Fitting a nanobody to the bacterial protein HU

The nanobody in this run covers a patch of HU, a bacterial DNA-binding protein, made of two helices, the loop between them and the edge of a neighbouring sheet. The middle of the patch is hydrophobic, and charged side chains line its rim.

The target sequence is: MSETYNKKLLSESIAGKLDISKKQANEFIETFLDEVKEILENKGTVDLAGFGKFEVRHRAERDGFNPQTKEKIRIAASHSVGFKPAKALKDAVK

The starting nanobody is: QVQLQESGGGLVQAGGSLRLSCAASGSISDNDFVGWYRQAPGKQREFVAISFAFVTDYAGSVKGRFTISRDNAKNTVYLQMNSLEPEDTAVYYCNVLKSSTLYWGQGTQVTVSA

Predicted structure:
């Protein structure tokens, strides 16, 4: 058994727990991931109590340095995706 | 341990509507799977509807006619059933998956007459 679960293996596990088909479980997972993506694209937050929070972080424009050219550069503002685990999840993996 | 109690079943004529309720003894959150299943006489229990967070899905035979919803503040799950057909006659069960354990209600009878 692989220690890495992909969507197929997750679908099989969820299907067994919910007594639904593997196809239905896969469809459900795909829909969930699409909704999370859409919310983050709109700079929203997905907060799943007891599990964790998916969020978008804003990084302000700043000065930087190119170590190869030894020149100062201006780093544009950007966004990144973050996941903040809930305490219960952090405790579960200790 | 979660205890579930369905209500709202009964006799209805074809084309009619019913709303089933499922009250839970404990809290329900968006990251709990909740669902409705049904079992007609002599048949295996079959999936009807499921909800997780902001996602819902339905069996093909009820899609467009049935709507699952929930009110987490009241620890209650609903099934709105419209355009009922005699083939929808069954005992309807709600369930909740919490901590890898699937908890079931005792069922409520829905009978759709021609």
């Amino acid at each position: 058994m692989s220690e890495t679960y992909n969507k197929k293996l997750l679908s099989e596990s969820i299907a067994g727990k919910l007594d639904i088909s593997k196809k239905q479980a896969n469809e459900f997972i795909e829909t969930f991931l699409d909704e999370v993506k859409e919310i983050l694209e709109n700079k929203g937050t997905v907060d799943l109590a007891g599990f964790g929070k998916f969020e978008v972080r804003h990084r302000a424009e700043r000065d930087g340095f190119n170590p190869q050219t030894k020149e100062k550069i201006r780093i544009a503002a950007s966004h990144s995706v973050g996941f903040k685990p809930a305490k219960a999840l952090k405790d579960a993996v200790k | 341990q979660v205890q579930l109690q369905e209500s709202g079943g009964g006799l209805v004529q074809a084309g009619g509507s019913l709303r089933l309720s499922c009250a839970a003894s404990g809290s329900i959150s968006d990251n709990d799977f909740v669902g409705w299943y049904r079992q007609a006489p002599g048949k295996q229990r079959e999936f009807v509807a499921i909800s997780f967070a902001f996602v819902t899905d339905y069996a093909g035979s009820v899609k467009g006619r049935f709507t699952i919803s929930r009110d987490n503040a009241k620890n209650t799950v609903y099934l709105q059933m419209n355009s009922l057909e005699p083939e929808d006659t069954a005992v309807y069960y709600c369930n909740v998956l919490k901590s890898s354990t699937l908890y079931w209600g005792q069922g409520t009878q829905v009978t759709v007459s021609a």

Residues are numbered sequentially along each chain, not by an antibody scheme. The binder's CDR2 lies across the target's Phe28 and Phe32, its CDR3 meets Lys17 and Leu18, and CDR1 and the framework fill in around them. All structures and binding outcomes here are computer predictions, not measurements. Each design is built on, and compared with, the best one so far, called the parent.

The first design changes the binder's Ile50 to Leu and Leu97 to Asn. In the parent, Ile50 of CDR2 rests on the target's Leu18 and Phe28, and Leu97 of CDR3 on Lys17 and Leu18. The modelled interaction gets weaker, and the parent stays. No reliable pose emerges to explain why. A polar asparagine may suit the greasy Leu18 poorly, but the two changes cannot be judged separately here.

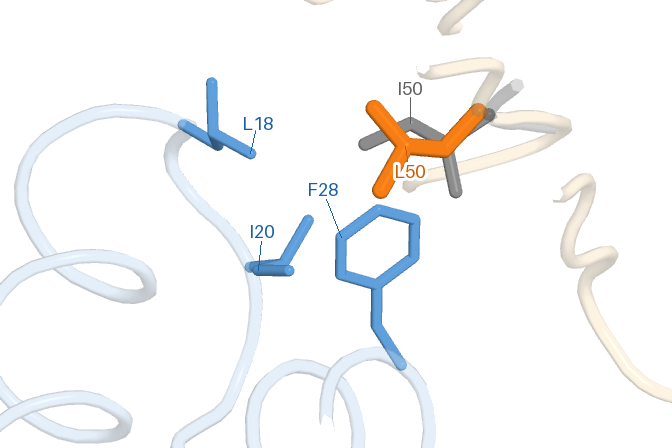
Ile50 to Leu beside Leu18, Ile20 and Phe28, with the old side chain gray, the new one orange and target residues blue. The close-ups each come from a single predicted structure, whose polar contacts are dashed; some don't hold up in repeat predictions, and the text doesn't count them.

Next, Asn31 goes to Leu and Asp57 to Tyr. Asn31, in CDR1, hydrogen bonds to the backbone of the target's Ala49, while Asp57, in CDR2, touches Phe28 and sits near the like charge of Glu27. The modelled interaction gets stronger, making this the new parent. Leu31 lies against the target's Gly50 and Phe51. Tyr57 spreads over Gln24, Glu27 and Phe28 and hydrogen bonds to Glu27. Trading repulsion for a hydrogen bond plausibly helps, though Leu31 may contribute too. Nearby, the binder's Ile50 slips off Leu18.

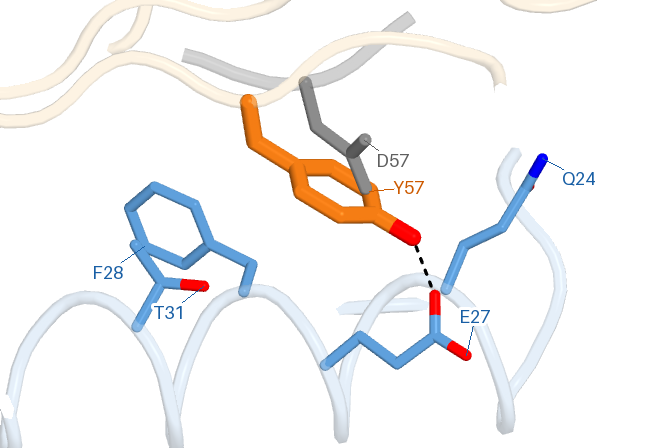
Asp57 to Tyr, with the target's Gln24, Glu27, Phe28 and Thr31.

Ile50 to Leu is then tried alone, on a parent whose isoleucine leans on the target's Ile20. The result is a stronger modelled interaction, and the change is kept. Leu50 reaches both Leu18 and Phe28. Leucine branches one carbon farther from the backbone than isoleucine, which probably lets it bridge the two. This also points toward Asn97 as the trouble in the first design, although the parents differ.

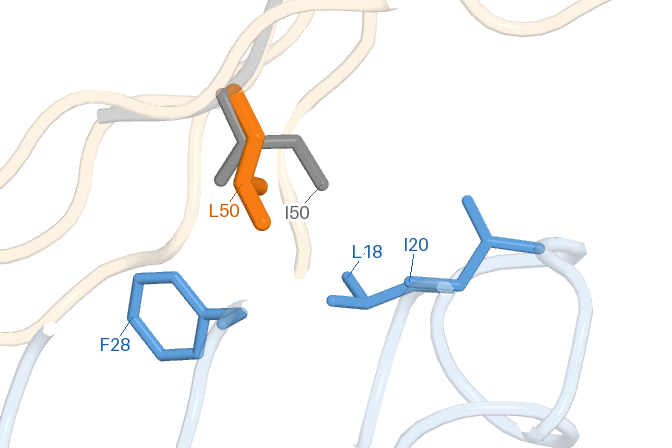
Ile50 to Leu, with the target's Leu18, Ile20 and Phe28.

The binder's Phe52, in CDR2, sits on the target's Phe28 and Phe32, and the next design changes it to Ser. The modelled interaction gets much weaker, so Phe52 stays. Serine still meets Phe28 but loses Phe32. A small polar side chain probably leaves too much of this hydrophobic surface uncovered.

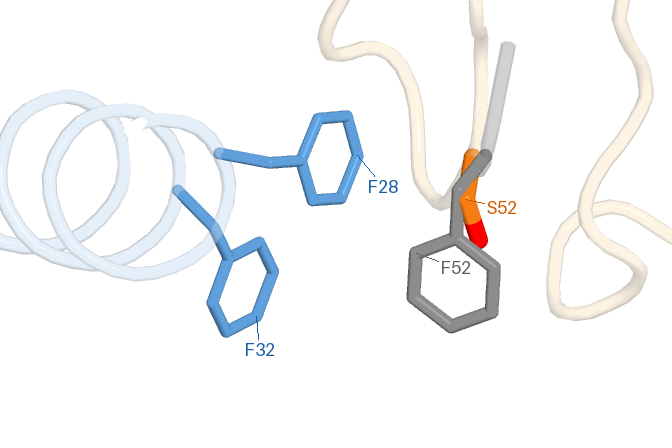
Phe52 to Ser, with the target's Phe28 and Phe32.

Three changes follow together: Leu50 to His, Phe54 to Tyr and Leu102 to Phe. Leu50 spans the target's Leu18 and Phe28, Phe54 of CDR2 nestles among Phe32, Glu35, Ile39, Val46 and Leu48, and Leu102 of CDR3 touches Leu18. This set makes the modelled interaction much weaker and is dropped. The binder has no dependable placement, so any reason is a guess. Both the histidine and the tyrosine bring polar groups into largely hydrophobic surroundings.

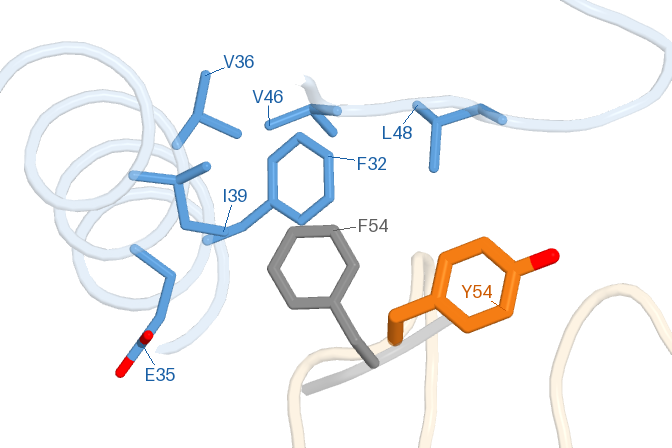
Phe54 to Tyr, laid onto the parent's pose, with the target's Phe32, Glu35, Val36, Ile39, Val46 and Leu48.

Another design changes only Tyr57 to Gln. The tyrosine covers the target's Gln24, Glu27 and Phe28 and hydrogen bonds to Glu27. With glutamine the modelled interaction is weaker, and tyrosine is retained. Gln57 touches Gln24 and bonds to its backbone but leaves Glu27 and Phe28, while the binder's Leu50 and Phe54 also lose some packing. Since glutamine is neutral too, tyrosine seems to offer more than relief from repulsion, probably through its broad ring and the reach of its hydroxyl.

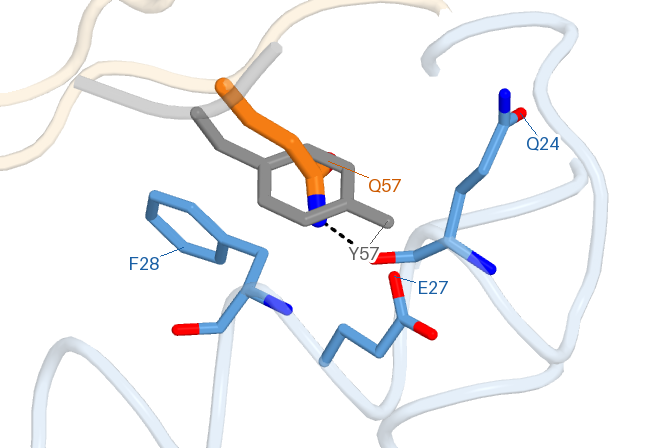
Tyr57 to Gln, with the target's Gln24, Glu27 and Phe28.

Next come Phe33 to His, Phe54 to Trp and Leu102 to Asp. Phe33, in CDR1, rests on the target's Leu18 and Phe28, Phe54 occupies its hollow by Ile39 and Val46, and Leu102 touches Leu18. The modelled interaction weakens sharply, and none of the three is kept. The prediction settles on no trustworthy pose. Histidine and aspartate would put polarity beside Leu18, and tryptophan may crowd the hollow, but any of these could be responsible.

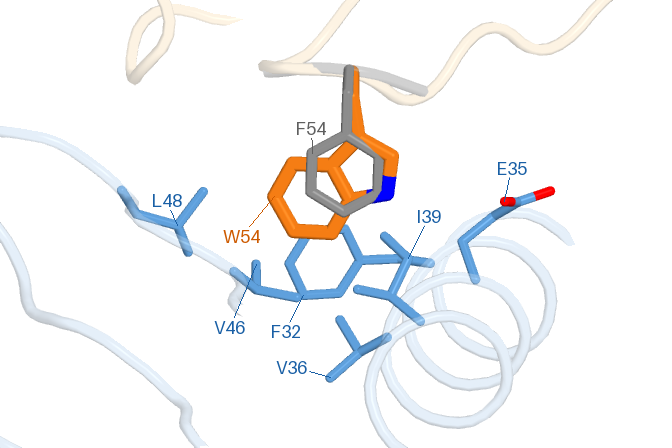
Phe54 to Trp, laid onto the parent's pose, with the target's Phe32, Glu35, Val36, Ile39, Val46 and Leu48.

The following design takes Tyr57 to Thr, Ser100 to Gln and Leu102 to Trp. Tyr57 lies along the target's Gln24, Glu27 and Phe28, Ser100 of CDR3 only brushes Lys17, and Leu102 meets Leu18. A much weaker modelled interaction leaves the parent in place. Thr57 just grazes Phe28 and Gln100 finds no lasting partner, though Trp102 keeps Leu18 and bonds to the backbone of Lys17. The framework also loses Tyr37's contact with the target's Ile20 and Arg45's salt bridge to Asp19. Losing the tyrosine at 57 is likely part of the cost.

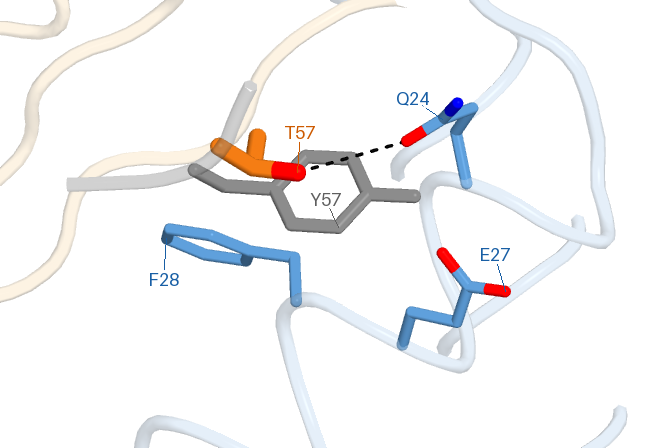
Tyr57 to Thr, with the target's Gln24, Glu27 and Phe28.

Leu97, which lies against the target's Lys17 and Leu18, is then changed to Ile. The modelled interaction gets much weaker, and leucine stays. Ile97 keeps Leu18 but loses Lys17. The binder's Leu50 and Leu102 both come off Leu18, and Tyr37 comes off Ile20. The two side chains are isomers, so shape is the likely issue: branching next to the backbone may unsettle the whole cluster around Leu18.

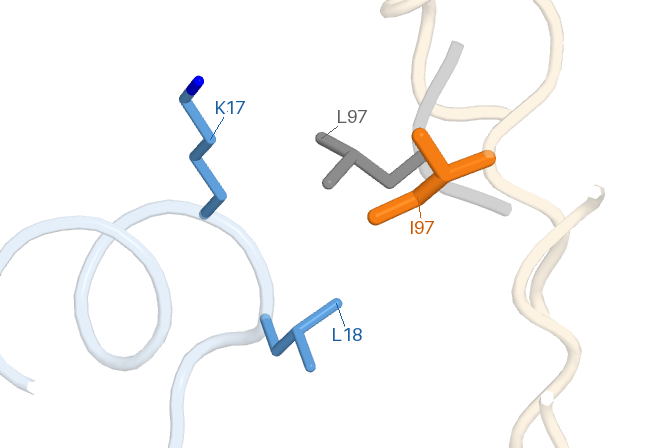
Leu97 to Ile, with the target's Lys17 and Leu18.

The next design returns Leu31 to Asn and Leu50 to Ile, and changes Lys98 to Arg. In the parent, Leu31 touches the target's Phe51, Leu50 spans Leu18 and Phe28, and Lys98 of CDR3 has no consistent contact. The modelled interaction comes out weaker, so the parent stands. Asn31 regains its bond to the Ala49 backbone, Ile50 shifts to Ile20, and Arg98 also finds no regular partner. The earlier comparison at position 50 could account for the loss, so this says little about position 31.

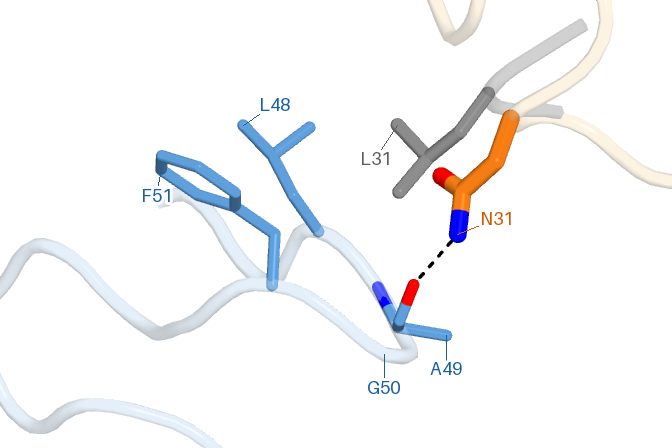
Leu31 to Asn, with the target's Leu48, Ala49, Gly50 and Phe51.

Leu31 to Tyr, Phe33 to Met and Leu97 to Trp are tried together. The old residues touch, in turn, the target's Phe51, Leu18 with Phe28, and Lys17 with Leu18. The modelled interaction is far weaker, and the changes are discarded. Tyr31 moves to the target's Ala49 and Gly50, and Met33 and Trp97 keep their predecessors' partners. However, the unchanged Leu50 loses both Leu18 and Phe28. Perhaps the bulky tryptophan holds the surfaces apart, though its effect is not isolated.

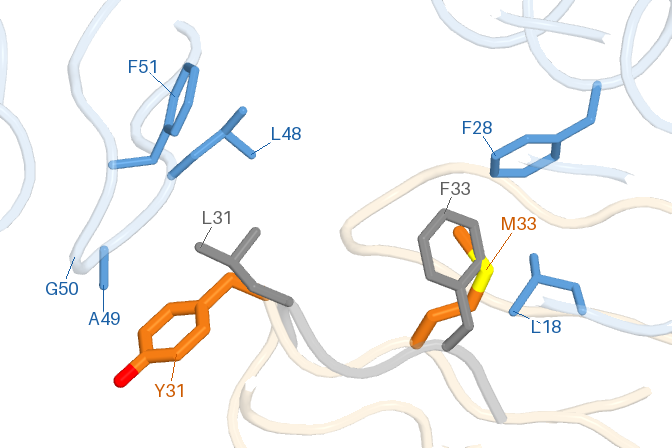
Leu31 to Tyr and Phe33 to Met, with the target's Leu18, Phe28, Leu48, Ala49, Gly50 and Phe51.

Another trio is Leu31 to Gly, Ser100 to Ala and Leu102 to Val. Leu31 meets the target's Phe51, Ser100 skims Lys17 and Leu102 rests on Leu18. The modelled interaction gets much weaker, and the parent is unchanged. Gly31 scarcely reaches Ala49, Ala100 and Val102 only graze Lys17, and the binder's Tyr37 loses Ile20. The shorter side chains at 31 and 102 probably give up useful packing at both ends of the interface.

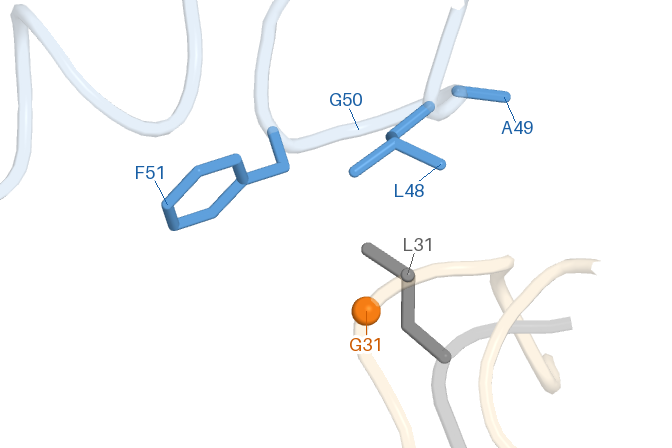
Leu31 to Gly, with the target's Leu48, Ala49, Gly50 and Phe51.

Then come Phe52 to Leu, Ala53 to Phe and Ser100 to Asn. Phe52 covers the target's Phe28 and Phe32, while Ala53 of CDR2 hardly reaches Leu48 and Ser100 hardly reaches Lys17. The modelled interaction gets stronger, and this becomes the parent. Leu52 holds both phenylalanines, which serine did not. Phe53 settles on Phe32 and Leu48 as Phe54 lets go of Phe32, and Asn100 hydrogen bonds to Lys17. Turning two marginal contacts into full ones is a likely explanation, but the credit cannot be divided among the changes.

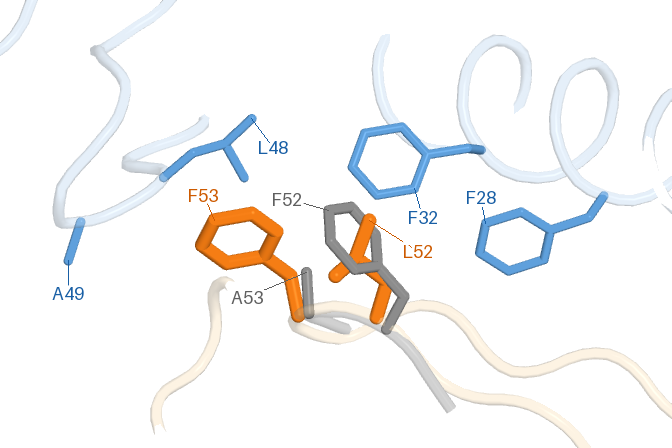
Phe52 to Leu and Ala53 to Phe, with the target's Phe28, Phe32, Leu48 and Ala49.

Asn100, with its hydrogen bond to the target's Lys17, is next changed to Asp. The modelled interaction stays about the same, and the parent keeps its place. Asp100 forms a salt bridge with the same lysine. At the rim of an interface, the attraction between charges may be offset by the cost of drawing them away from water.

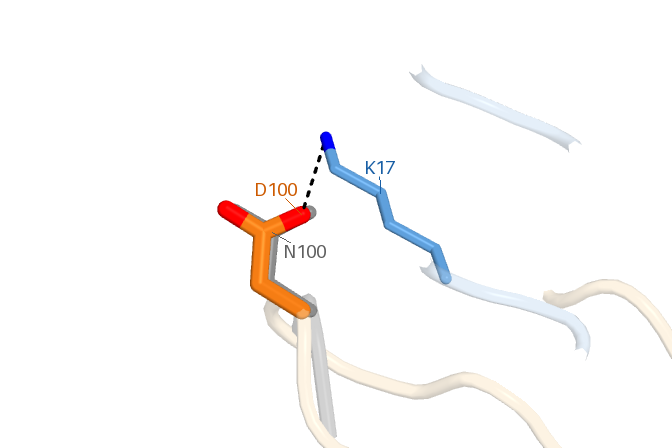
Asn100 to Asp, with the target's Lys17.

A further design changes Leu97 to Tyr and Leu102 to Phe. Both leucines touch the target's Leu18, and Leu97 also touches Lys17. The pair gives a much weaker modelled interaction and is not kept. Each ring contacts both Lys17 and Leu18, while the binder's Asn100 loses its hydrogen bond. Crowding is possible, but the contacts alone do not explain so large a drop.

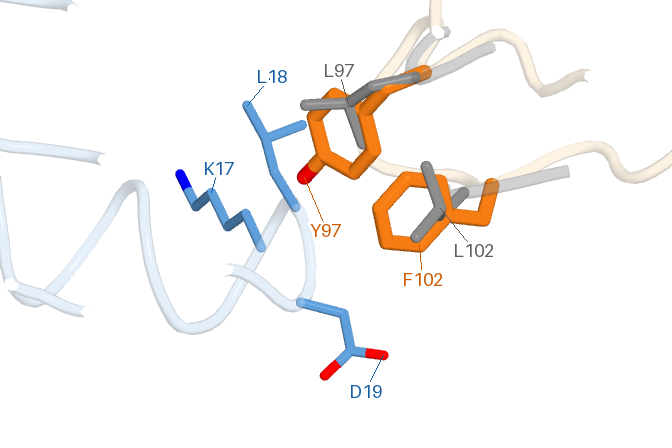
Leu102 to Phe and Leu97 to Tyr, with the target's Lys17, Leu18 and Asp19.

Leu31 to Phe, Leu50 to Phe and Tyr57 to Arg are also combined. Here Leu31 touches the target's Gly50, Leu50 bridges Leu18 and Phe28, and Tyr57 covers Gln24, Glu27 and Phe28. The modelled interaction weakens greatly, and the parent remains. No convincing pose is found. Arginine could in principle pair with Glu27, but it gives up the tyrosine ring, and a phenylalanine may not fit at the binder's position 50.

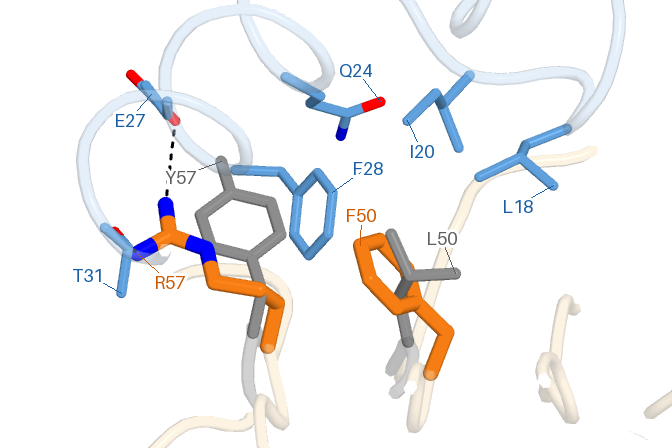
Tyr57 to Arg and Leu50 to Phe, with the target's Leu18, Ile20, Gln24, Glu27, Phe28 and Thr31.

The best design overall carries Asn31 to Leu, Ile50 to Leu, Phe52 to Leu, Ala53 to Phe, Asp57 to Tyr and Ser100 to Asn. Its modelled interaction is much stronger than the starting nanobody's, and its interface is predicted with confidence.

Its sequence is: QVQLQESGGGLVQAGGSLRLSCAASGSISDLDFVGWYRQAPGKQREFVALSLFFVTYYAGSVKGRFTISRDNAKNTVYLQMNSLEPEDTAVYYCNVLKSNTLYWGQGTQVTVSA

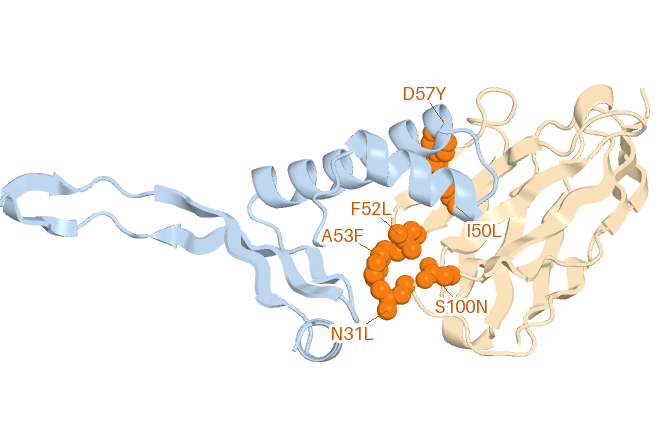
The final complex, with the target pale blue, the binder pale orange and the side chains that differ from the start as orange spheres.

The predictions favor a binder that covers HU's hydrophobic middle with closely fitted side chains. The target's Leu18 and Phe28 anchor the site, met by the binder's Phe33 and Leu50, with Leu97 and Leu102 closing around Leu18. At 50 and 97, leucine is preferred even to isoleucine. The target's Phe32 and the sheet beside it suit a hydrophobic CDR2: leucine or phenylalanine at 52, together with Phe53, Phe54 and Val55. Leu31 and the framework's Tyr37 and Phe47 complete the footprint.

At the rim, the predictions favor tyrosine at binder position 57, which both covers the helix and bonds to the target's Glu27, and either asparagine or aspartate at 100, facing Lys17. They argue against a small polar residue at 52 and against giving up the ring at 57. Polar residues or bulkier rings around Leu18, and substitutes for Phe54, also look best avoided, though these were only tried alongside other changes.